An arginine stands out at this site, a long, charged side chain on strands otherwise rich in phenylalanine, tyrosine and aliphatic residues, with mostly polar loops alongside. The target is a TIGR03067 domain-containing protein from Verrucomicrobiota, and the binder is a 116-residue nanobody.

Target sequence: MKRIAGILALFALSTFAMLADDLAQLEGKWSAKKTSPEGKSYTQVIEIKKDKFKFRIVGANDEVALYAEGTVKVETSGPFNVVKFTDIKAGASESDTQSIGDDRASIYMLGEGTWTVASNMDKERRNYKPSLDLYTKSAK

Starting nanobody: EVQLVESGGGLVQAGGSLRLFCAASGFTVSDYSIAWLRQAPGKRREWVALINHDGTTNYADSVKDRFTISRDNAKNTVSLQMNSLKPEDTAIYFCARIRFLSPPLWGQGTQVTVSS

This is the structural model for those sequences.
């Protein structure tokens, strides 16, 4: 009886600690390779440091098609892990940004060196198809 | 399908005006941020003007007070009124649909040439 209770308590603490550490595990640089509907390859790159993110869409020639930055937070909602992006500015480069009013919340799963993000579940973005971004953590 | 088509470019003398149009099909412009960008020969693309879905607008310092971005929801278009044009405004002008976590959707561009 004592061992069963201790195992349940350790499991609960371990699960709780893992969720509390998610933003720390997300620190670093992540990339997801994607293909546009027109068949062109591109890479989504997101760098997270504390509660800030920097995001780039990079084409085949290393051309940056979009730069964005803002605030990132993680939370739970029922059985789901949620990442929120707020205070978003976008532009051609880090020195050339404007606020775009494009806040969003996405559902995610975080593994060892992998981050899977399901997006466009936001009801204010009508007619958006749900999408799945398969990020892998970059070596420094 | 889903596309943006620019029009209204041309040749104009310095001090003149032009109005560019960006016609959207396959989506509603008021659901997105729509930007005008330009690229001069040998230069990087630069942001010129932006209109957000809530109607707020932003401008590059180099065009502030000379250019005005606006949206016509009935025609599903975004336009750029360009006044007091200078030779350094010479560029290919693009409209783009901007959305976080997605590549921009680009139009094909329209040439603006400002002669002295």
């Amino acid at each position: 009886m004592k061992r069963i209770a201790g195992i349940l308590a350790l499991f609960a603490l371990s699960t709780f600690a893992m969720l509390a550490d998610d933003l720390a595990q997300l620190e670093g640089k992540w990339s997801a390779k994607k293909t546009s509907p027109e068949g062109k390859s591109y890479t989504q790159v997101i760098e997270i440091k504390k509660d800030k993110f920097k995001f780039r869409i990079v084409g085949a020639n290393d051309e940056v098609a979009l730069y964005a930055e803002g605030t990132v937070k993680v939370e739970t909602s029922g059985p789901f892990n949620v990442v929120k992006f707020t205070d978003i500015k976008a532009g051609a480069s880090e020195s050339d940004t404007q606020s775009i009013g494009d806040d969003r919340a996405s559902i995610y799963m975080l593994g060892e060196g992998t981050w899977t993000v399901a997006s466009n579940m936001d009801k204010e973005r009508r007619n958006y198809k749900p999408s799945l971004d398969l990020y892998t953590k970059s070596a420094k | 399908e889903v596309q943006l088509v620019e029009s209204g470019g041309g040749l104009v003398q310095a001090g003149g005006s032009l109005r560019l149009f960006c016609a959207a099909s396959g989506f509603t412009v008021s659901d997105y941020s729509i930007a005008w960008l330009r690229q001069a020969p040998g230069k990087r693309r630069e942001w010129v003007a932006l209109i957000n879905h809530d109607g707020t607008t932003n401008y590059a310092d180099s065009v502030k007070d000379r250019f005005t971005i606006s949206r016509d929801n009935a025609k599903n278009t975004v336009s750029l009124q360009m006044n007091s044009l200078k030779p350094e405004d010479t560029a290919i002008y693009f409209c783009a649909r901007i959305r976080f976590l997605s590549p921009p959707l680009w139009g094909q561009g329209t040439q603006v040439t400002v002669s002295s």

Every structure and every effect on binding here is a model's prediction, presumably a reasonable guess, but never a measurement. Numbering runs sequentially along each chain, without an antibody scheme. Each design is made from the baseline, meaning the best design so far.

The first mutation is N52→G, in the nanobody's CDR2. The starting nanobody cannot be placed on the target with confidence, so we don't know what N52 touches. Binding with N52→G is predicted to worsen. The glycine version has no reliable placement either, which leaves no contacts to explain the result.

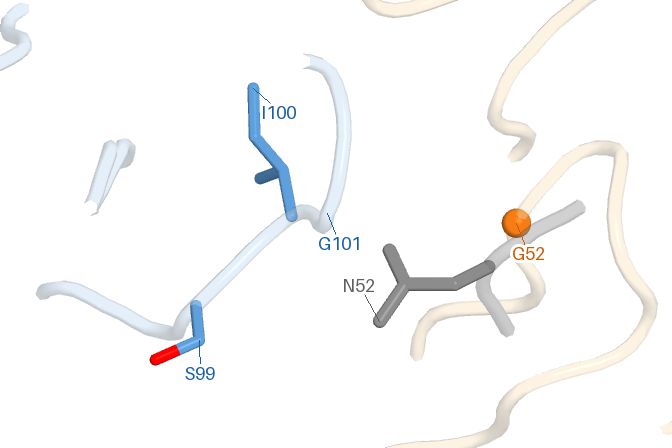
N52→G is shown near target S99, I100 and G101, with the old side chain in gray, the new one in orange and the target's residues in blue. Dashes in these pictures mark polar contacts in a single prediction; some don't hold up in repeat predictions, and the text doesn't count them.

Next is F100→Y in CDR3, which adds a hydroxyl to a ring whose partners are likewise unknown. The short version for F100→Y: binding is expected to be worse. The pose stays uncertain, so I can't say what the hydroxyl meets, and the starting sequence remains the baseline.

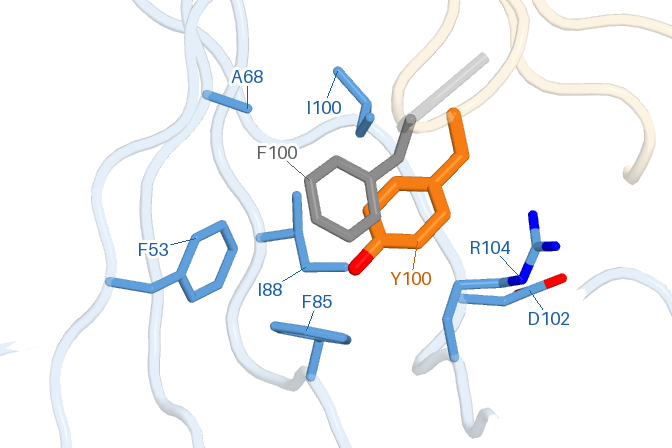
F100→Y is shown among target F53, A68, F85, I88, I100, D102 and R104.

F100→R trades the same ring, still without assigned contacts, for a flexible, positively charged side chain. When you put it into the binder, predicted affinity for the target falls. Again there is no trustworthy complex to interpret, and the phenylalanine stays.

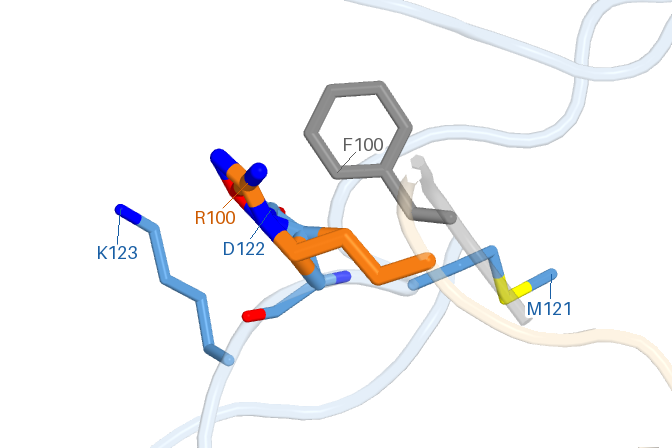
F100→R is shown near target M121, D122 and K123, with the old binder laid onto the new pose.

In CDR1, Y32→H swaps a tyrosine with no known partners for a smaller, more polar ring. Modelled binding with Y32→H improves. We now have a pose to read, in which binder H32 rests against target Y128. Perhaps the smaller ring fits more easily beside that loop, though there is no earlier pose to compare it with. This design becomes the baseline.

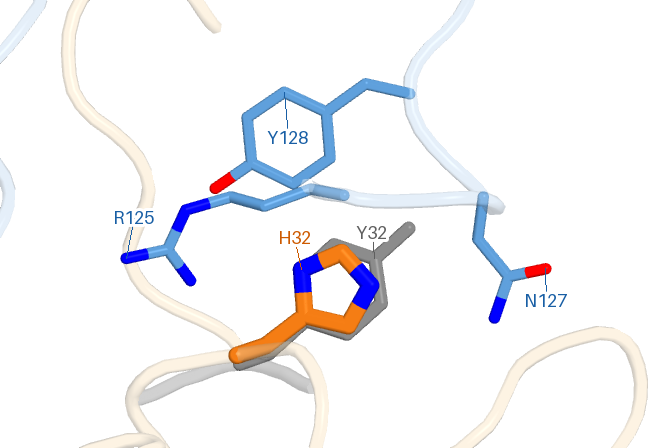
Y32→H is shown beside target R125, N127 and Y128.

The next design pairs T28→D in CDR1 with N52→R in CDR2. In the baseline, T28 just grazes target N127, and N52 lies against target I100. In short, the prediction is better binding. D28 has no consistent partner, while R52 keeps the contact with I100 and adds a hydrogen bond to the backbone of target S99. Arginine's reach is the tempting explanation, but the mutations arrive together and neither can take the credit alone. Both are carried forward.

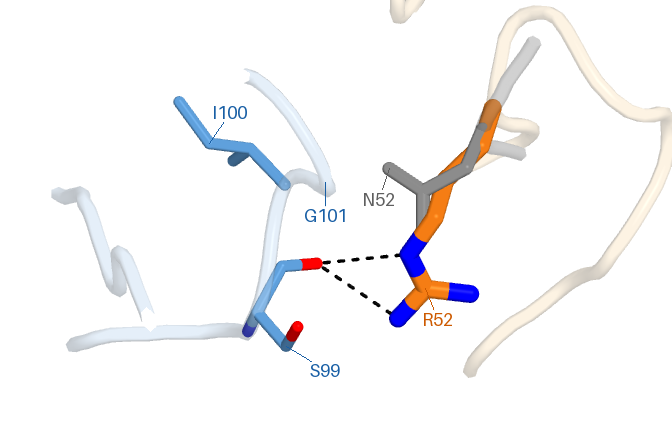
N52→R is shown with target S99, I100 and G101.

L101→Y enlarges a CDR3 leucine that sits against target F55. With this mutation in the binder, computed affinity falls. Y101 still touches F55, but its neighbours lose ground: binder I98 comes off target I100, and binder F100 loses both its packing and its backbone hydrogen bond with target D102. I suspect the bulkier ring nudges CDR3 out of position. The baseline keeps its leucine.

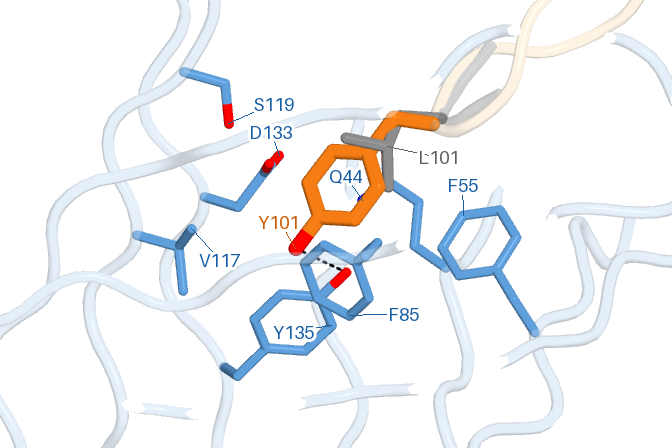
L101→Y is shown among target Q44, F55, F85, V117, S119, D133 and Y135.

F100→R now comes up on a baseline where we can see the phenylalanine's surroundings. It sits in a hydrophobic pocket of target F53, F55, A68, F85 and I88, and also lies against D102 and R104, to which its backbone makes hydrogen bonds. Binding with F100→R is predicted to worsen sharply. The nanobody no longer has a dependable pose, plausibly because burying a charge among those nonpolar side chains, next to the target's own arginine, is costly. F100 stays.

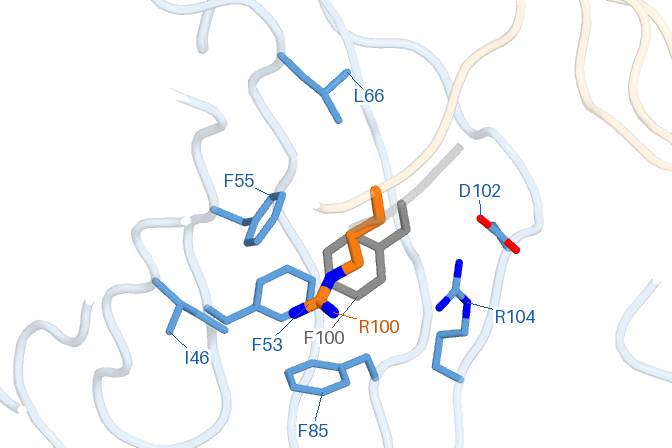
F100→R is laid onto the earlier design's pose, among target I46, F53, F55, L66, F85, D102 and R104.

H53→W in CDR2 comes together with S102→V in CDR3. Binder H53 hydrogen-bonds to the backbone of target G101 and leans on R126, while binder S102 only brushes target I57 and L66. The short version for this pair: much worse predicted binding. No convincing complex emerges. Tryptophan may be too large for the space between the target loops, or the branched valine may alter the shape of CDR3. This design cannot separate the two, and neither is kept.

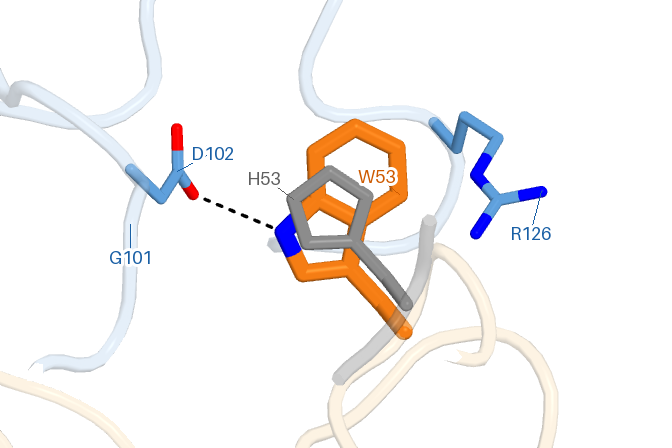
H53→W is shown near target G101, D102 and R126.

T56→I changes a CDR2 threonine that makes no lasting contact with the target. When you put it into the binder, predicted affinity rises. The isoleucine has no regular partner either. The visible difference is at binder R52, whose hydrogen bond moves from the backbone of target S99 to its side chain. A small adjustment of CDR2 is possible, but the contacts don't really explain the gain. I56 joins the baseline.

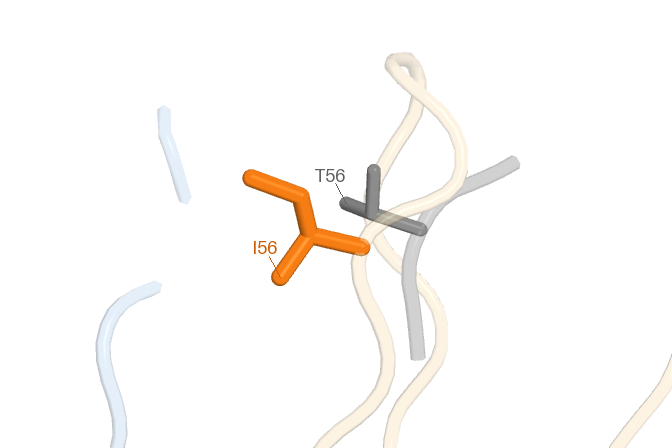
T56→I is shown with no target residue close enough to draw.

Then come D31→E in CDR1 and R97→Q in CDR3. D31 has glancing contact with target R125 and Y128, and R97 hydrogen-bonds to target N127. Binding with these mutations is expected to worsen greatly. The model cannot settle on a placement. One mutation lengthens an acid and the other removes a positive charge and shortens a hydrogen-bond donor, so either could upset the fit against this target loop. Both are dropped.

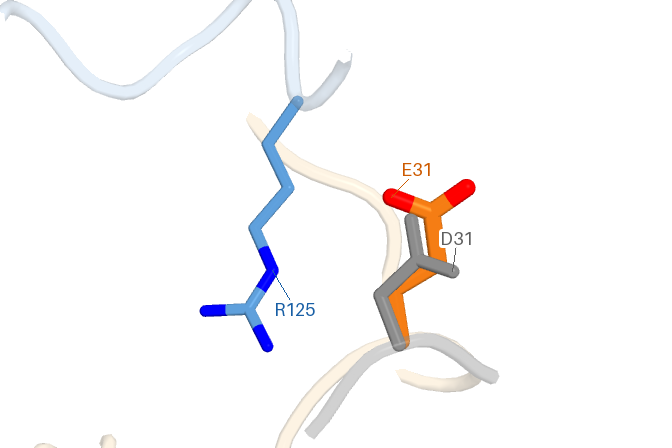
D31→E is shown beside target R125.

F27→E in CDR1 and L101→N in CDR3 both replace hydrophobic side chains with polar ones. In the baseline, F27 lies against target N127, and L101 against target F55 and R104. Put briefly, the model expects weaker binding. E27 hardly reaches N127, while N101 keeps F55, no longer packs against R104, and hydrogen-bonds to target Q44 and D133. New hydrogen bonds need not be a net gain, since polar groups give up water to make them. The lost packing at either position may matter more, and the baseline stands.

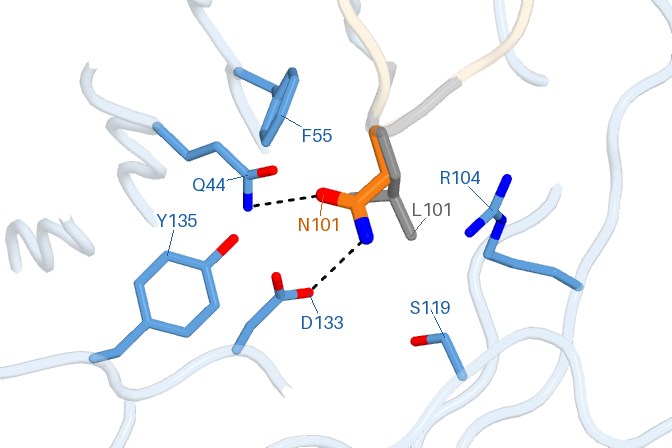
L101→N is shown among target Q44, F55, R104, S119, D133 and Y135.

R52→E reverses the charge of the CDR2 residue that hydrogen-bonds to target S99 and rests on I100. With glutamate there, computed affinity falls steeply. The pose becomes unreliable. Glutamate is shorter, cannot donate a hydrogen bond as arginine does, and may be repelled by target D102 nearby. This single mutation supports the idea that position 52 matters, and arginine is retained.

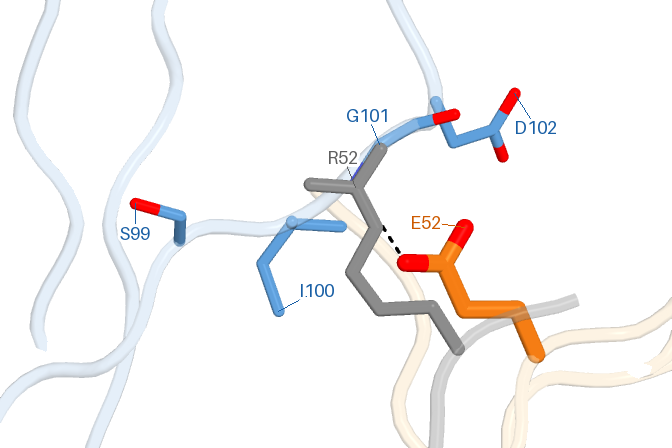
R52→E is shown with target S99, I100, G101 and D102.

S33→Y puts a large ring in place of a CDR1 serine that touches target I100 and hydrogen-bonds to its backbone. Predicted binding with S33→Y is far worse. There is no longer a credible placement. A serine that reaches the target's main chain must be very close to it, so tyrosine probably has no room and could not put its hydroxyl in the same spot. The serine stays.

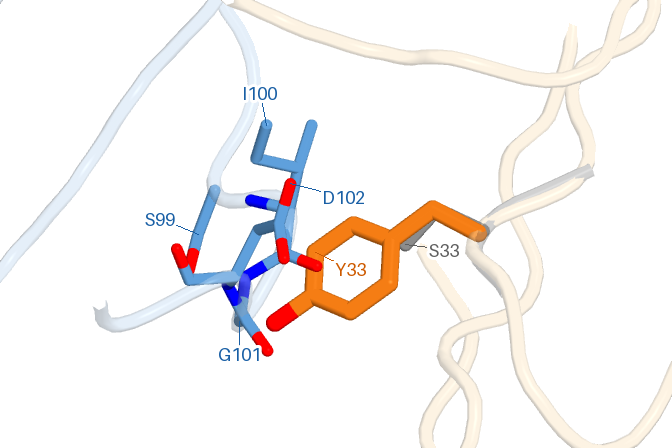
S33→Y is laid onto the earlier design's pose, beside target S99, I100, G101 and D102.

Another design combines S33→Y with F100→E, changing both the serine against target I100 and the phenylalanine in the hydrophobic pocket. The short version: binding is again predicted to be far worse than the baseline's. The complex is too uncertain to read. A carboxylate should suit that pocket poorly, especially near target D102, but S33→Y already causes a large loss alone, so we can't assign the glutamate a share. Neither is carried forward.

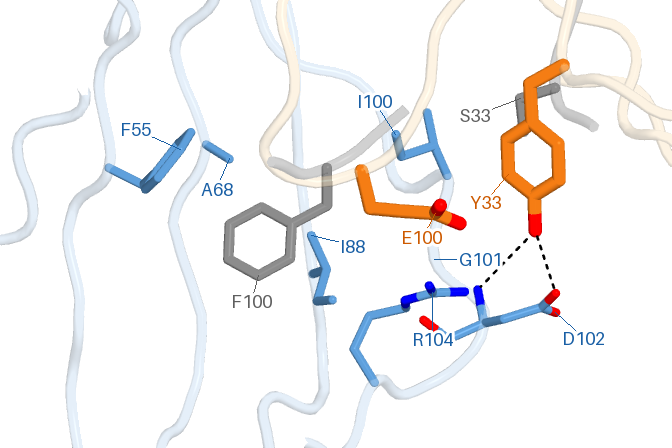
F100→E and S33→Y are shown with target F55, A68, I88, I100, G101, D102 and R104.

H53→K replaces the CDR2 histidine that hydrogen-bonds to the backbone of target G101. When you put lysine there, modelled affinity rises. The local contacts don't account for it: the G101 bond is gone, and K53 sits near target K123, another positive charge. Over in CDR1, binder H32 loses a hydrogen bond to target Y128, but D28 now lies against target R126 and hydrogen-bonds to N127 through both backbone and side chain. My reading is that the nanobody settles a little differently, to CDR1's overall benefit. K53 enters the baseline.

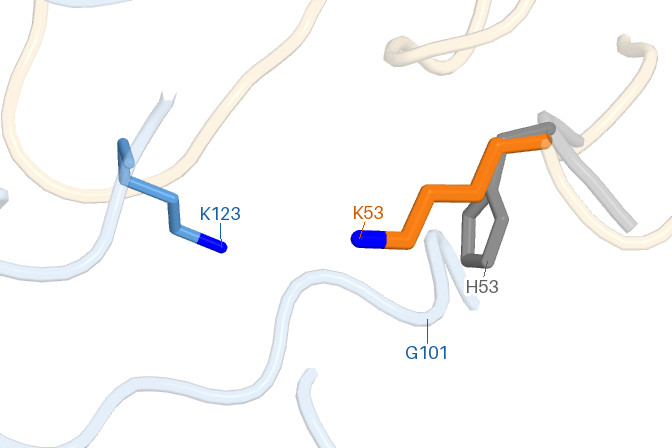
H53→K is shown near target G101 and K123.

F100→V puts a smaller hydrophobic side chain where the ring contacts target F53, F55, A68, F85, I88, D102 and R104. Binding with F100→V is predicted to worsen by a wide margin. Valine still reaches F53, A68 and I88 and keeps the backbone hydrogen bond to R104, but loses the rest of the packing and the bond to D102. Elsewhere, binder K53 leaves target K123 for a salt bridge with D102, and binder N58 and L101 pick up target Q98 and F85, respectively. Binder H32 and S33 lose their packing against target N127 and I100. The new contacts apparently cannot make up for an underfilled pocket, and the mutation is not kept.

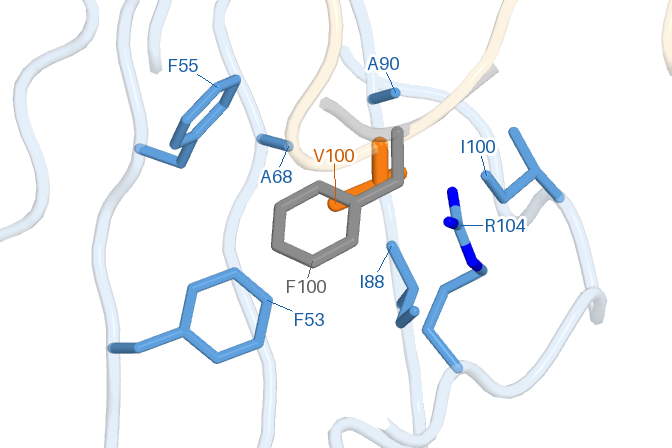
F100→V is shown among target F53, F55, A68, I88, A90, I100 and R104.

The best design overall carries T28→D, Y32→H, N52→R, H53→K and T56→I. It is predicted to bind far better than the starting nanobody, and its interface is modelled with confidence.

Its sequence: EVQLVESGGGLVQAGGSLRLFCAASGFDVSDHSIAWLRQAPGKRREWVALIRKDGITNYADSVKDRFTISRDNAKNTVSLQMNSLKPEDTAIYFCARIRFLSPPLWGQGTQVTVSS

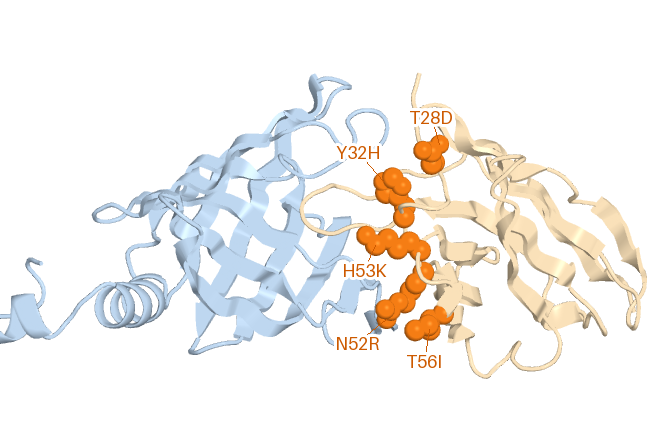
The whole final complex is shown with the target in pale blue, the binder in pale orange and the side chains that differ from the start as orange spheres.

What the predictions favor at this target is, first, a phenylalanine at binder position 100, filling the pocket of target F53, F55, A68, F85 and I88 while its backbone bonds to D102 and R104. Valine and arginine are much poorer there, and even tyrosine loses in the starting background. Beside it, leucine at 101 covers target F55 and R104 and fares better than tyrosine. Binder P103 against target Y42 and I57, P104 against A65 and L66, and framework W47 against Q98 extend the interface, though none of these is varied.

Along target S99 and I100, the model prefers a small hydrogen-bonding serine at binder position 33 and the long donor arginine at 52, with binder I98 adding nonpolar contact. Against the target loop from R126 to Y128, it favors histidine over tyrosine at binder position 32, and the best design has D28 making a salt bridge with R126 and hydrogen bonds with N127. Lysine at 53 and isoleucine at 56 also help predicted binding, apparently indirectly.

On these predictions, avoid shrinking or charging the binder's side chain at 100, adding bulk at 33 or 101, and putting glycine or glutamate at 52. Be wary too of H53→W with S102→V, D31→E with R97→Q, and F27→E with L101→N, each of which loses as a pair without revealing which mutation is responsible.